Editing a minibinder against flagellar assembly protein H

The target is flagellar assembly protein H from Cyanophyceae.

Target sequence: MKTDTIFYTLLQNLPSVLFELLEQSPTLALRYDFSSVEVKELARRIDGVFLPKADFLEEPIYFVEVQFQPDEDLYWRLITEAAVYLNQYKPQRTCQAVVLWAKRSFDPGIPLVYQTLFDAGYIRIIYLDELAEDSASSIGLGIIKLVVASEAEAEQQARNLINRVQQADTANRRNLLELVERMLVYKFSSYSRQELEAMFGLSEWKQTRFYQEVREETRQELKEEVKEEVKEETKLETIPRLFKAGLSIEKIAEALELDIDIVRKVTNKQN

Starting binder: GEEEVERARQELIELYQRVSNEFIASGNDLSLSIARDMLIFGLREGTLESYRLAIRVIRALQETNREQQAAADAANN

A model of the two together, with the target as the first chain:
Amino acid sequence: MKTDTIFYTLLQNLPSVLFELLEQSPTLALRYDFSSVEVKELARRIDGVFLPKADFLEEPIYFVEVQFQPDEDLYWRLITEAAVYLNQYKPQRTCQAVVLWAKRSFDPGIPLVYQTLFDAGYIRIIYLDELAEDSASSIGLGIIKLVVASEAEAEQQARNLINRVQQADTANRRNLLELVERMLVYKFSSYSRQELEAMFGLSEWKQTRFYQEVREETRQELKEEVKEEVKEETKLETIPRLFKAGLSIEKIAEALELDIDIVRKVTNKQN
Amino acid sequence: GEEEVERARQELIELYQRVSNEFIASGNDLSLSIARDMLIFGLREGTLESYRLAIRVIRALQETNREQQAAADAANN
Repeated sequence: MKTDTIFYTLLQNLPSVLFELLEQSPTLALRYDFSSVEVKELARRIDGVFLPKADFLEEPIYFVEVQFQPDEDLYWRLITEAAVYLNQYKPQRTCQAVVLWAKRSFDPGIPLVYQTLFDAGYIRIIYLDELAEDSASSIGLGIIKLVVASEAEAEQQARNLINRVQQADTANRRNLLELVERMLVYKFSSYSRQELEAMFGLSEWKQTRFYQEVREETRQELKEEVKEEVKEETKLETIPRLFKAGLSIEKIAEALELDIDIVRKVTNKQN
Repeated sequence: GEEEVERARQELIELYQRVSNEFIASGNDLSLSIARDMLIFGLREGTLESYRLAIRVIRALQETNREQQAAADAANN
């Protein structure tokens, strides 16, 4: 699944996150439908349109574009699609274009021809990697932080997000958990679902449809010989890490079931 | 047999979940990373001996972390 597709899935399932990003009330999302709209003159669909519900005549239309890689054509495409939509539907309300860059470095800058649209506030730019410290209770912002997190930061961001979901007192917790599980699988693609469950303590995860389709992989007979060699290598590689973590040589030897002279020899090389 | 292996697997998982919270609260990133690597090693190897090895290492890390926290608290008082 492409990163932009998963972000549009986020907006579809949790549209309030757009309004949090705009520093507005998240309840404004209740006034909107998130949709894909066909544009006949371009023979294509525009994704990421927030359309106000009929009763909310003063609310603007938002055209939302998100990008997770460098894109020199983003602003040209965005303004063209917005203009064609406006010409086709001729809505009697204001609008704003909202650009969500995963990183500032991906943004080529506003083309000079569109500078006045930017200065007038018709184009709003948000850099997702520069979001300020947010409310600990925001699920939507927690998902965004996980999606854009570096590999080094990802586990901590995932733990923060899971804690937010577990502490949420919402009727929608199961749906939020399913969304978070999809984001975890996307972000931590090198781990099995069982490994992710073990890492993050996701007892409620076992009850989702997505998890219930996962089976533990079958073990192979040849593993016995390979496992023994890998186990010995793992013990030896762990000695210096345990020593650095503050374990005594005696505790290291006991935990790894190794001769203390072996442990002493390895730790002496670290000096 | 197989029942003992599954019990050890569950013990490892439950231990990691409790102990990892202690490392996070202490800011002990090194011990957390070692414990995670041992959990994953045990789960991927899937043998009784591998589960027991991971359990012993994680418990030893937990004990050392608690000693370090007690020493830090005493020095701050």

None of these binders has been made or tested, so every structure and binding outcome is a prediction.

Q: Is the binder worse with alanine in place of Gly42 than the starting design, our first baseline?

A: No, it is predicted to bind better, and this mutant becomes the baseline. Neither residue makes steady contact with the target. Alanine may stabilize helix 2, since it favors helices more than glycine does. Nearby, binder Phe41 shifts from target Lys231 to Val230.

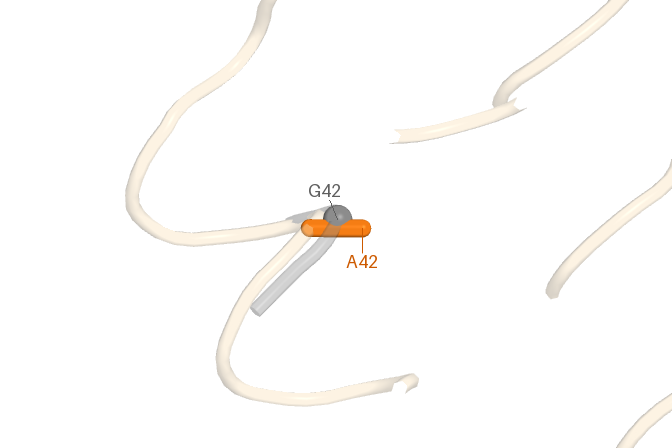
Alanine in place of Gly42, with the old residue gray and the new one orange; target residues, blue in close-ups, are too distant to appear. The close-ups each come from a single predicted structure, whose polar contacts are dashed; only those that persist from model to model count as bonds in the text.

Q: Is the mutant with glutamine in place of Leu43 likely to gain or lose affinity?

A: It is predicted to lose affinity, so the baseline stays. On helix 2, leucine rests against target Glu195, whereas glutamine only grazes Gln194, Glu195 and Ala198. Looser packing may be the cost in this setting.

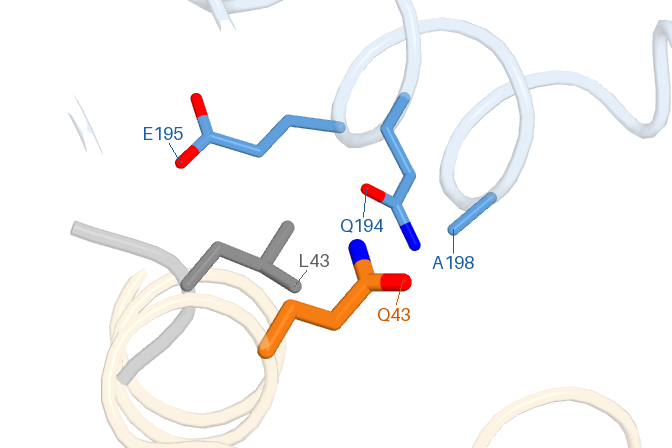
Glutamine in place of Leu43, beside target Gln194, Glu195 and Ala198.

Q: With valine in place of Tyr16, glutamine in place of Ser33 and aspartate in place of Leu61, how well does the binder bind?

A: Far less well, the prediction says, and the edits are dropped. In the baseline, Tyr16 hydrogen-bonds to target Glu155 and Arg159, Ser33 hydrogen-bonds to target Arg241, and Leu61 meets target Leu242. The mutant, altered on all three helices, cannot be placed reliably on the target, so its contacts are unknown and no single edit takes the blame.

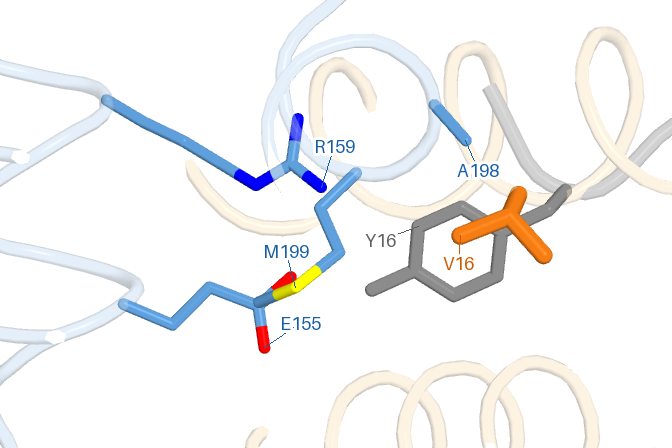
Valine in place of Tyr16, overlaid on the baseline's pose near target Glu155, Arg159, Ala198 and Met199.

Q: Is the mutant with tryptophan in place of Arg56 worth synthesizing for tighter binding?

A: No, it is expected to bind worse. From helix 3, arginine forms a salt bridge with target Glu257 and a hydrogen bond to the backbone of Ala255. Tryptophan only brushes target Glu254 and Ala255, and its bulk apparently cannot replace those polar links. Arg56 stays.

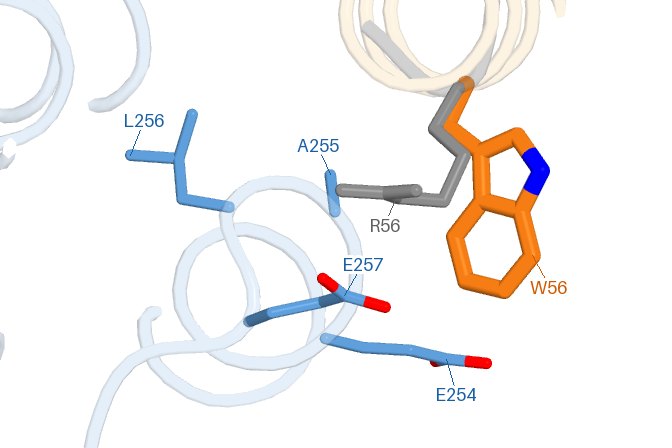
Tryptophan in place of Arg56, with target Glu254, Ala255, Leu256 and Glu257.

Q: Where does the mutant with phenylalanine in place of Leu30 stand relative to the baseline?

A: About level in predicted binding, so leucine is kept. Both side chains lie against target Lys244 and Ala245 from helix 2. The ring also reaches target Arg241, with no evident benefit.

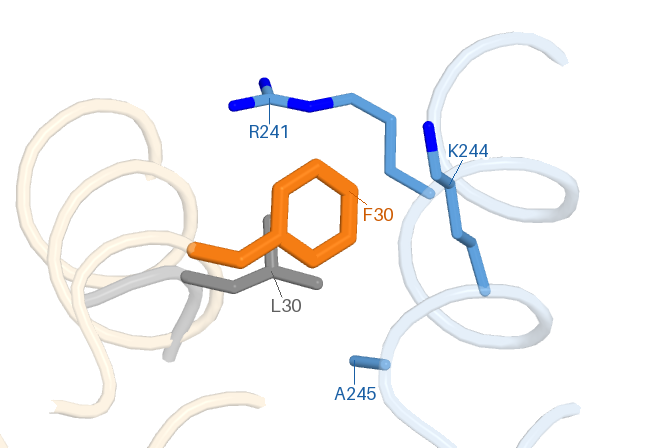
Phenylalanine in place of Leu30, near target Arg241, Lys244 and Ala245.

Q: Is the binder worse with glutamine in place of Leu30, isoleucine in place of Phe41 and tyrosine in place of Glu67?

A: Yes, it is predicted to bind far worse, and the baseline holds. Gln30 keeps target Lys244 but loses Ala245. Ile41 only skims target Thr234, where phenylalanine packs against both Val230 and Thr234. Tyr67 gives up a salt bridge to target Lys251. Any of these losses could contribute.

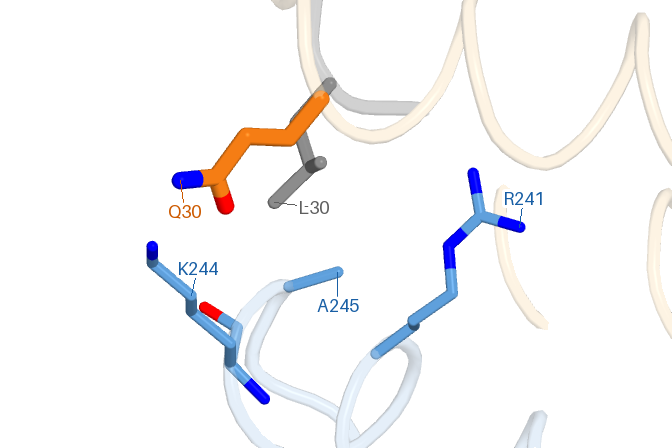
Glutamine in place of Leu30, near target Arg241, Lys244 and Ala245.

Q: Is affinity likely to rise or fall with glutamate in place of Leu32?

A: It is expected to fall, so the edit is dropped. This helix 2 leucine lightly touches target Glu155. Glutamate gains a salt bridge to target Arg159 but puts a negative charge beside Glu155, which also loses its hydrogen bond to binder Tyr16. Those costs seem to outweigh the new bridge.

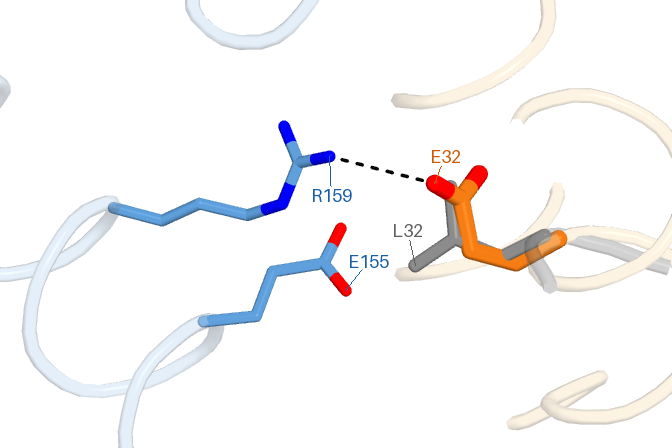
Glutamate in place of Leu32, with target Glu155 and Arg159.

Q: With leucine in place of Glu45, how well does the binder bind?

A: Better than before, by prediction, and this is the new baseline. In the previous one, Glu45 has no steady partner. Leucine, at the end of helix 2, lies against target Lys227 and makes a backbone hydrogen bond with it. Lysine's long hydrocarbon stem plausibly suits a nonpolar neighbor. Binder Phe41 and Glu49 also regain contact with target Lys231.

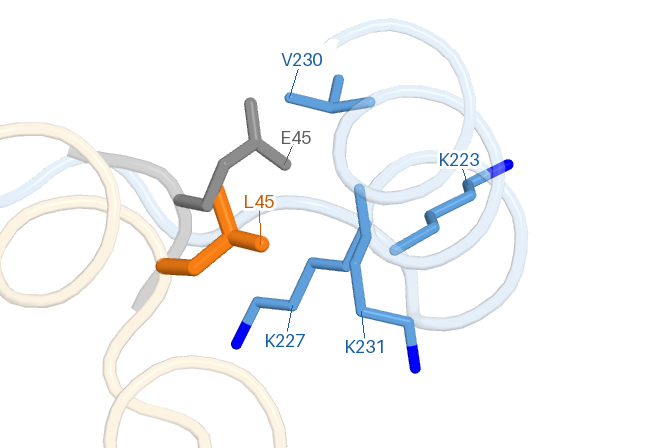
Leucine in place of Glu45, with target Lys223, Lys227, Val230 and Lys231.

Q: For tighter binding, is it worth making the mutant with tyrosine in place of Phe41, arginine in place of Leu45 and phenylalanine in place of Leu61?

A: No, its predicted binding is far worse, and the baseline stays. There, Phe41 contacts target Val230, Lys231 and Thr234, Leu45 contacts target Lys227, and Leu61 contacts target Leu242. Arginine might be repelled by the lysines and the larger rings might crowd their sites, but without a trustworthy model of this complex, both are guesses.

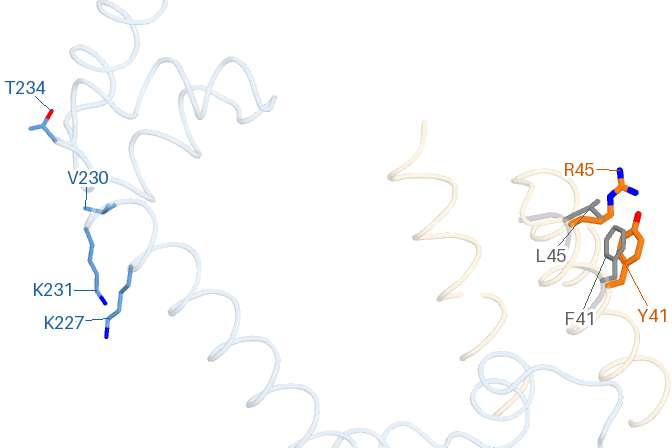
Arginine in place of Leu45 and tyrosine in place of Phe41, with target Lys227, Val230, Lys231 and Thr234.

Q: Where does the mutant with alanine in place of Glu14, leucine in place of Ile40 and glutamine in place of Leu43 stand?

A: Ahead of the baseline in predicted binding, so all three edits carry forward. Position 14 on helix 1 has no steady contact either way. Leu40 keeps isoleucine's target partners, Tyr191, Glu195 and Met199. Gln43 now meets target Ala198 and makes a backbone hydrogen bond with Arg219, while binder Arg44 loses its salt bridge to target Glu195. The same glutamine was unfavorable alone, so either its surroundings matter or the other edits outweigh it.

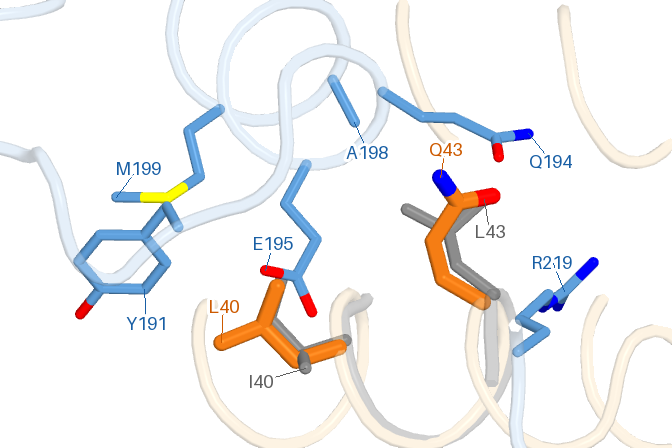
Leucine in place of Ile40 and glutamine in place of Leu43, with target Tyr191, Glu195, Ala198, Met199 and Arg219.

Q: Is the binder worse than the baseline with glutamate in place of Arg44?

A: Yes, its computed binding is weaker, and Arg44 stays. This helix 2 arginine only grazes target Arg219 and Leu222, and glutamate has no steady contact, so local contacts explain little. Farther off, binder Ile13 loses target Ala198 and binder Tyr16 loses target Glu155 and Met199, suggesting an indirect effect on helix 1.

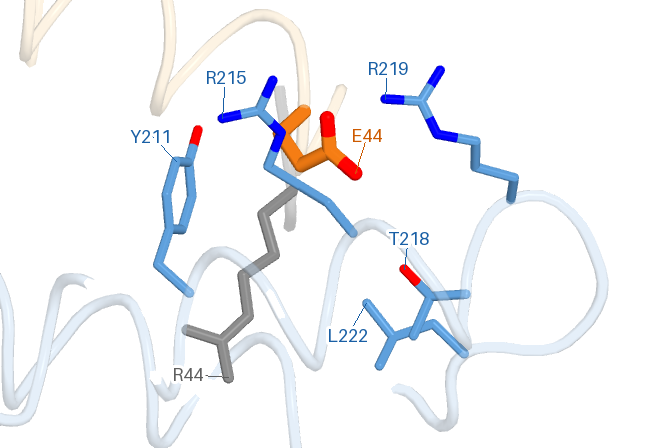
Glutamate in place of Arg44, near target Arg215, Thr218, Arg219 and Leu222.

Q: Is the mutant with glutamine in place of Asn21, isoleucine in place of Leu30 and aspartate in place of Phe41 likely to gain or lose affinity?

A: It is predicted to lose a great deal and is set aside. Gln21 loses a faint touch on target Arg159, and Ile30 keeps leucine's partners. Asp41 abandons target Val230, Lys231 and Thr234, while binder Leu40 and Leu45 also lose contacts. Trading a ring for a short charged group is the likeliest cause, though that edit is not tried alone.

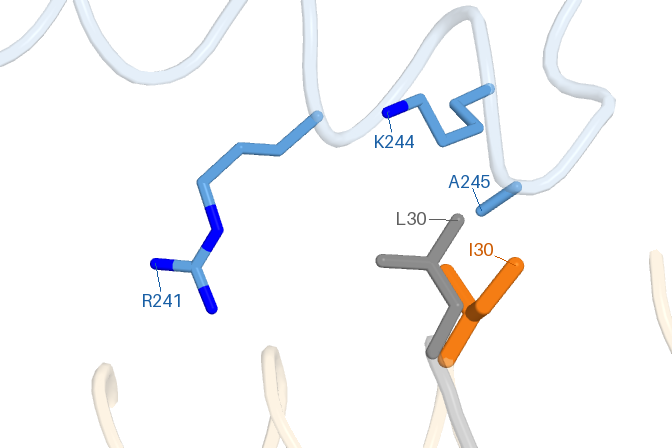
Isoleucine in place of Leu30, near target Arg241, Lys244 and Ala245.

Q: With tyrosine in place of Leu39, isoleucine in place of Leu45 and leucine in place of Glu67, how well does the binder bind?

A: Less well, according to the prediction, so none is kept. Ile45 still holds target Lys227, but Tyr39 loses target Ala198 and Met199, and Leu67 cannot form the salt bridge to target Lys251. The whole binder also shifts, which makes the causes hard to separate.

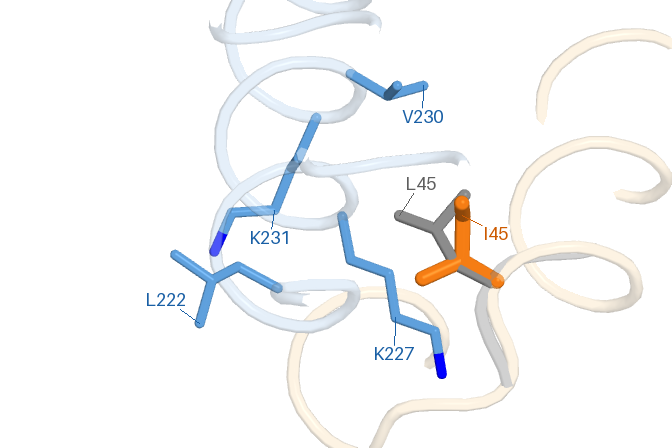
Isoleucine in place of Leu45, with target Leu222, Lys227, Val230 and Lys231.

Q: Is the mutant with threonine in place of Ser31, glycine in place of Gln43 and methionine in place of Leu53 worth synthesizing for tighter binding?

A: No, it is expected to bind worse, and the baseline stands. Thr31 still brushes target Ala245, and Met53 keeps target Lys235 and Leu256. Gly43 loses the hydrogen bond with target Arg219 and most of the contact with Ala198. Glycine may also loosen helix 2, though its share of the result is uncertain.

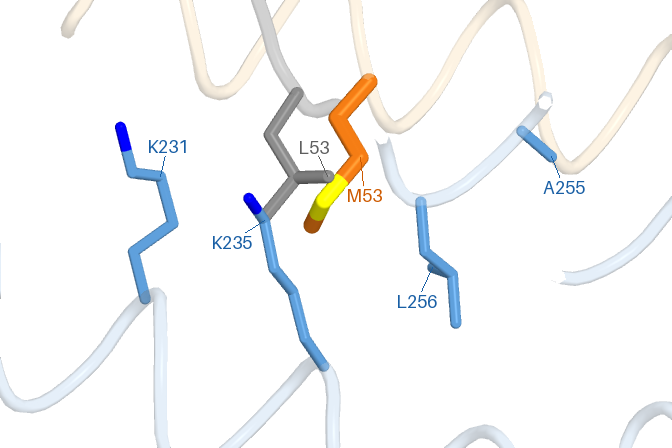
Methionine in place of Leu53, with target Lys231, Lys235, Ala255 and Leu256.

The best design carries Ala14, Leu40, Ala42, Gln43 and Leu45. It is predicted to bind far better than the start, with moderate confidence in its modelled interface.

Final binder: GEEEVERARQELIALYQRVSNEFIASGNDLSLSIARDMLLFAQRLGTLESYRLAIRVIRALQETNREQQAAADAANN

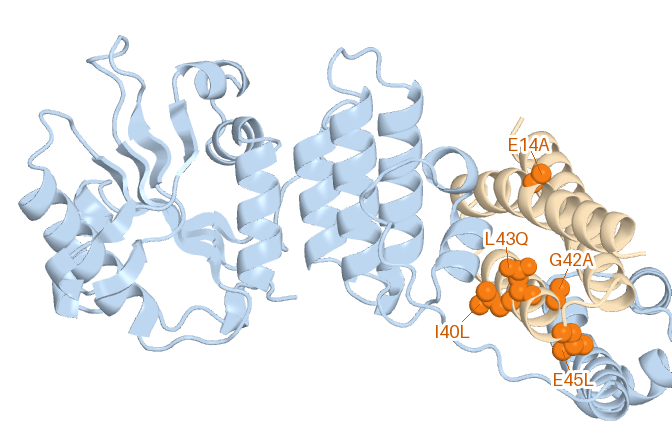
The final complex, with the target pale blue, the binder pale orange and side chains that differ from the start as orange spheres.

The predictions favor a nonpolar run along binder helix 2: Leu39 and Leu40 against target Met199, Phe41 against target Val230, Lys231 and Thr234, and Leu45 along target Lys227. Alanine is preferred to glycine at binder position 42, even without a steady contact, and position 30 accepts leucine or phenylalanine. Gln43 is supported only alongside the other retained edits.

Polar links surround that run. The best supported is binder Arg56 with target Glu257. The favored design also pairs its Tyr16 and Arg36 with target Glu155, its Ser33 and Asp37 with target Arg241, and its Glu67 with target Lys251, though none of these is probed alone.

The predictions disfavor glutamate at binder positions 32 and 44 and tryptophan at 56. Every mutant that replaces Phe41 or Leu61 fares far worse, always alongside other edits, so the cautious choice is to keep both.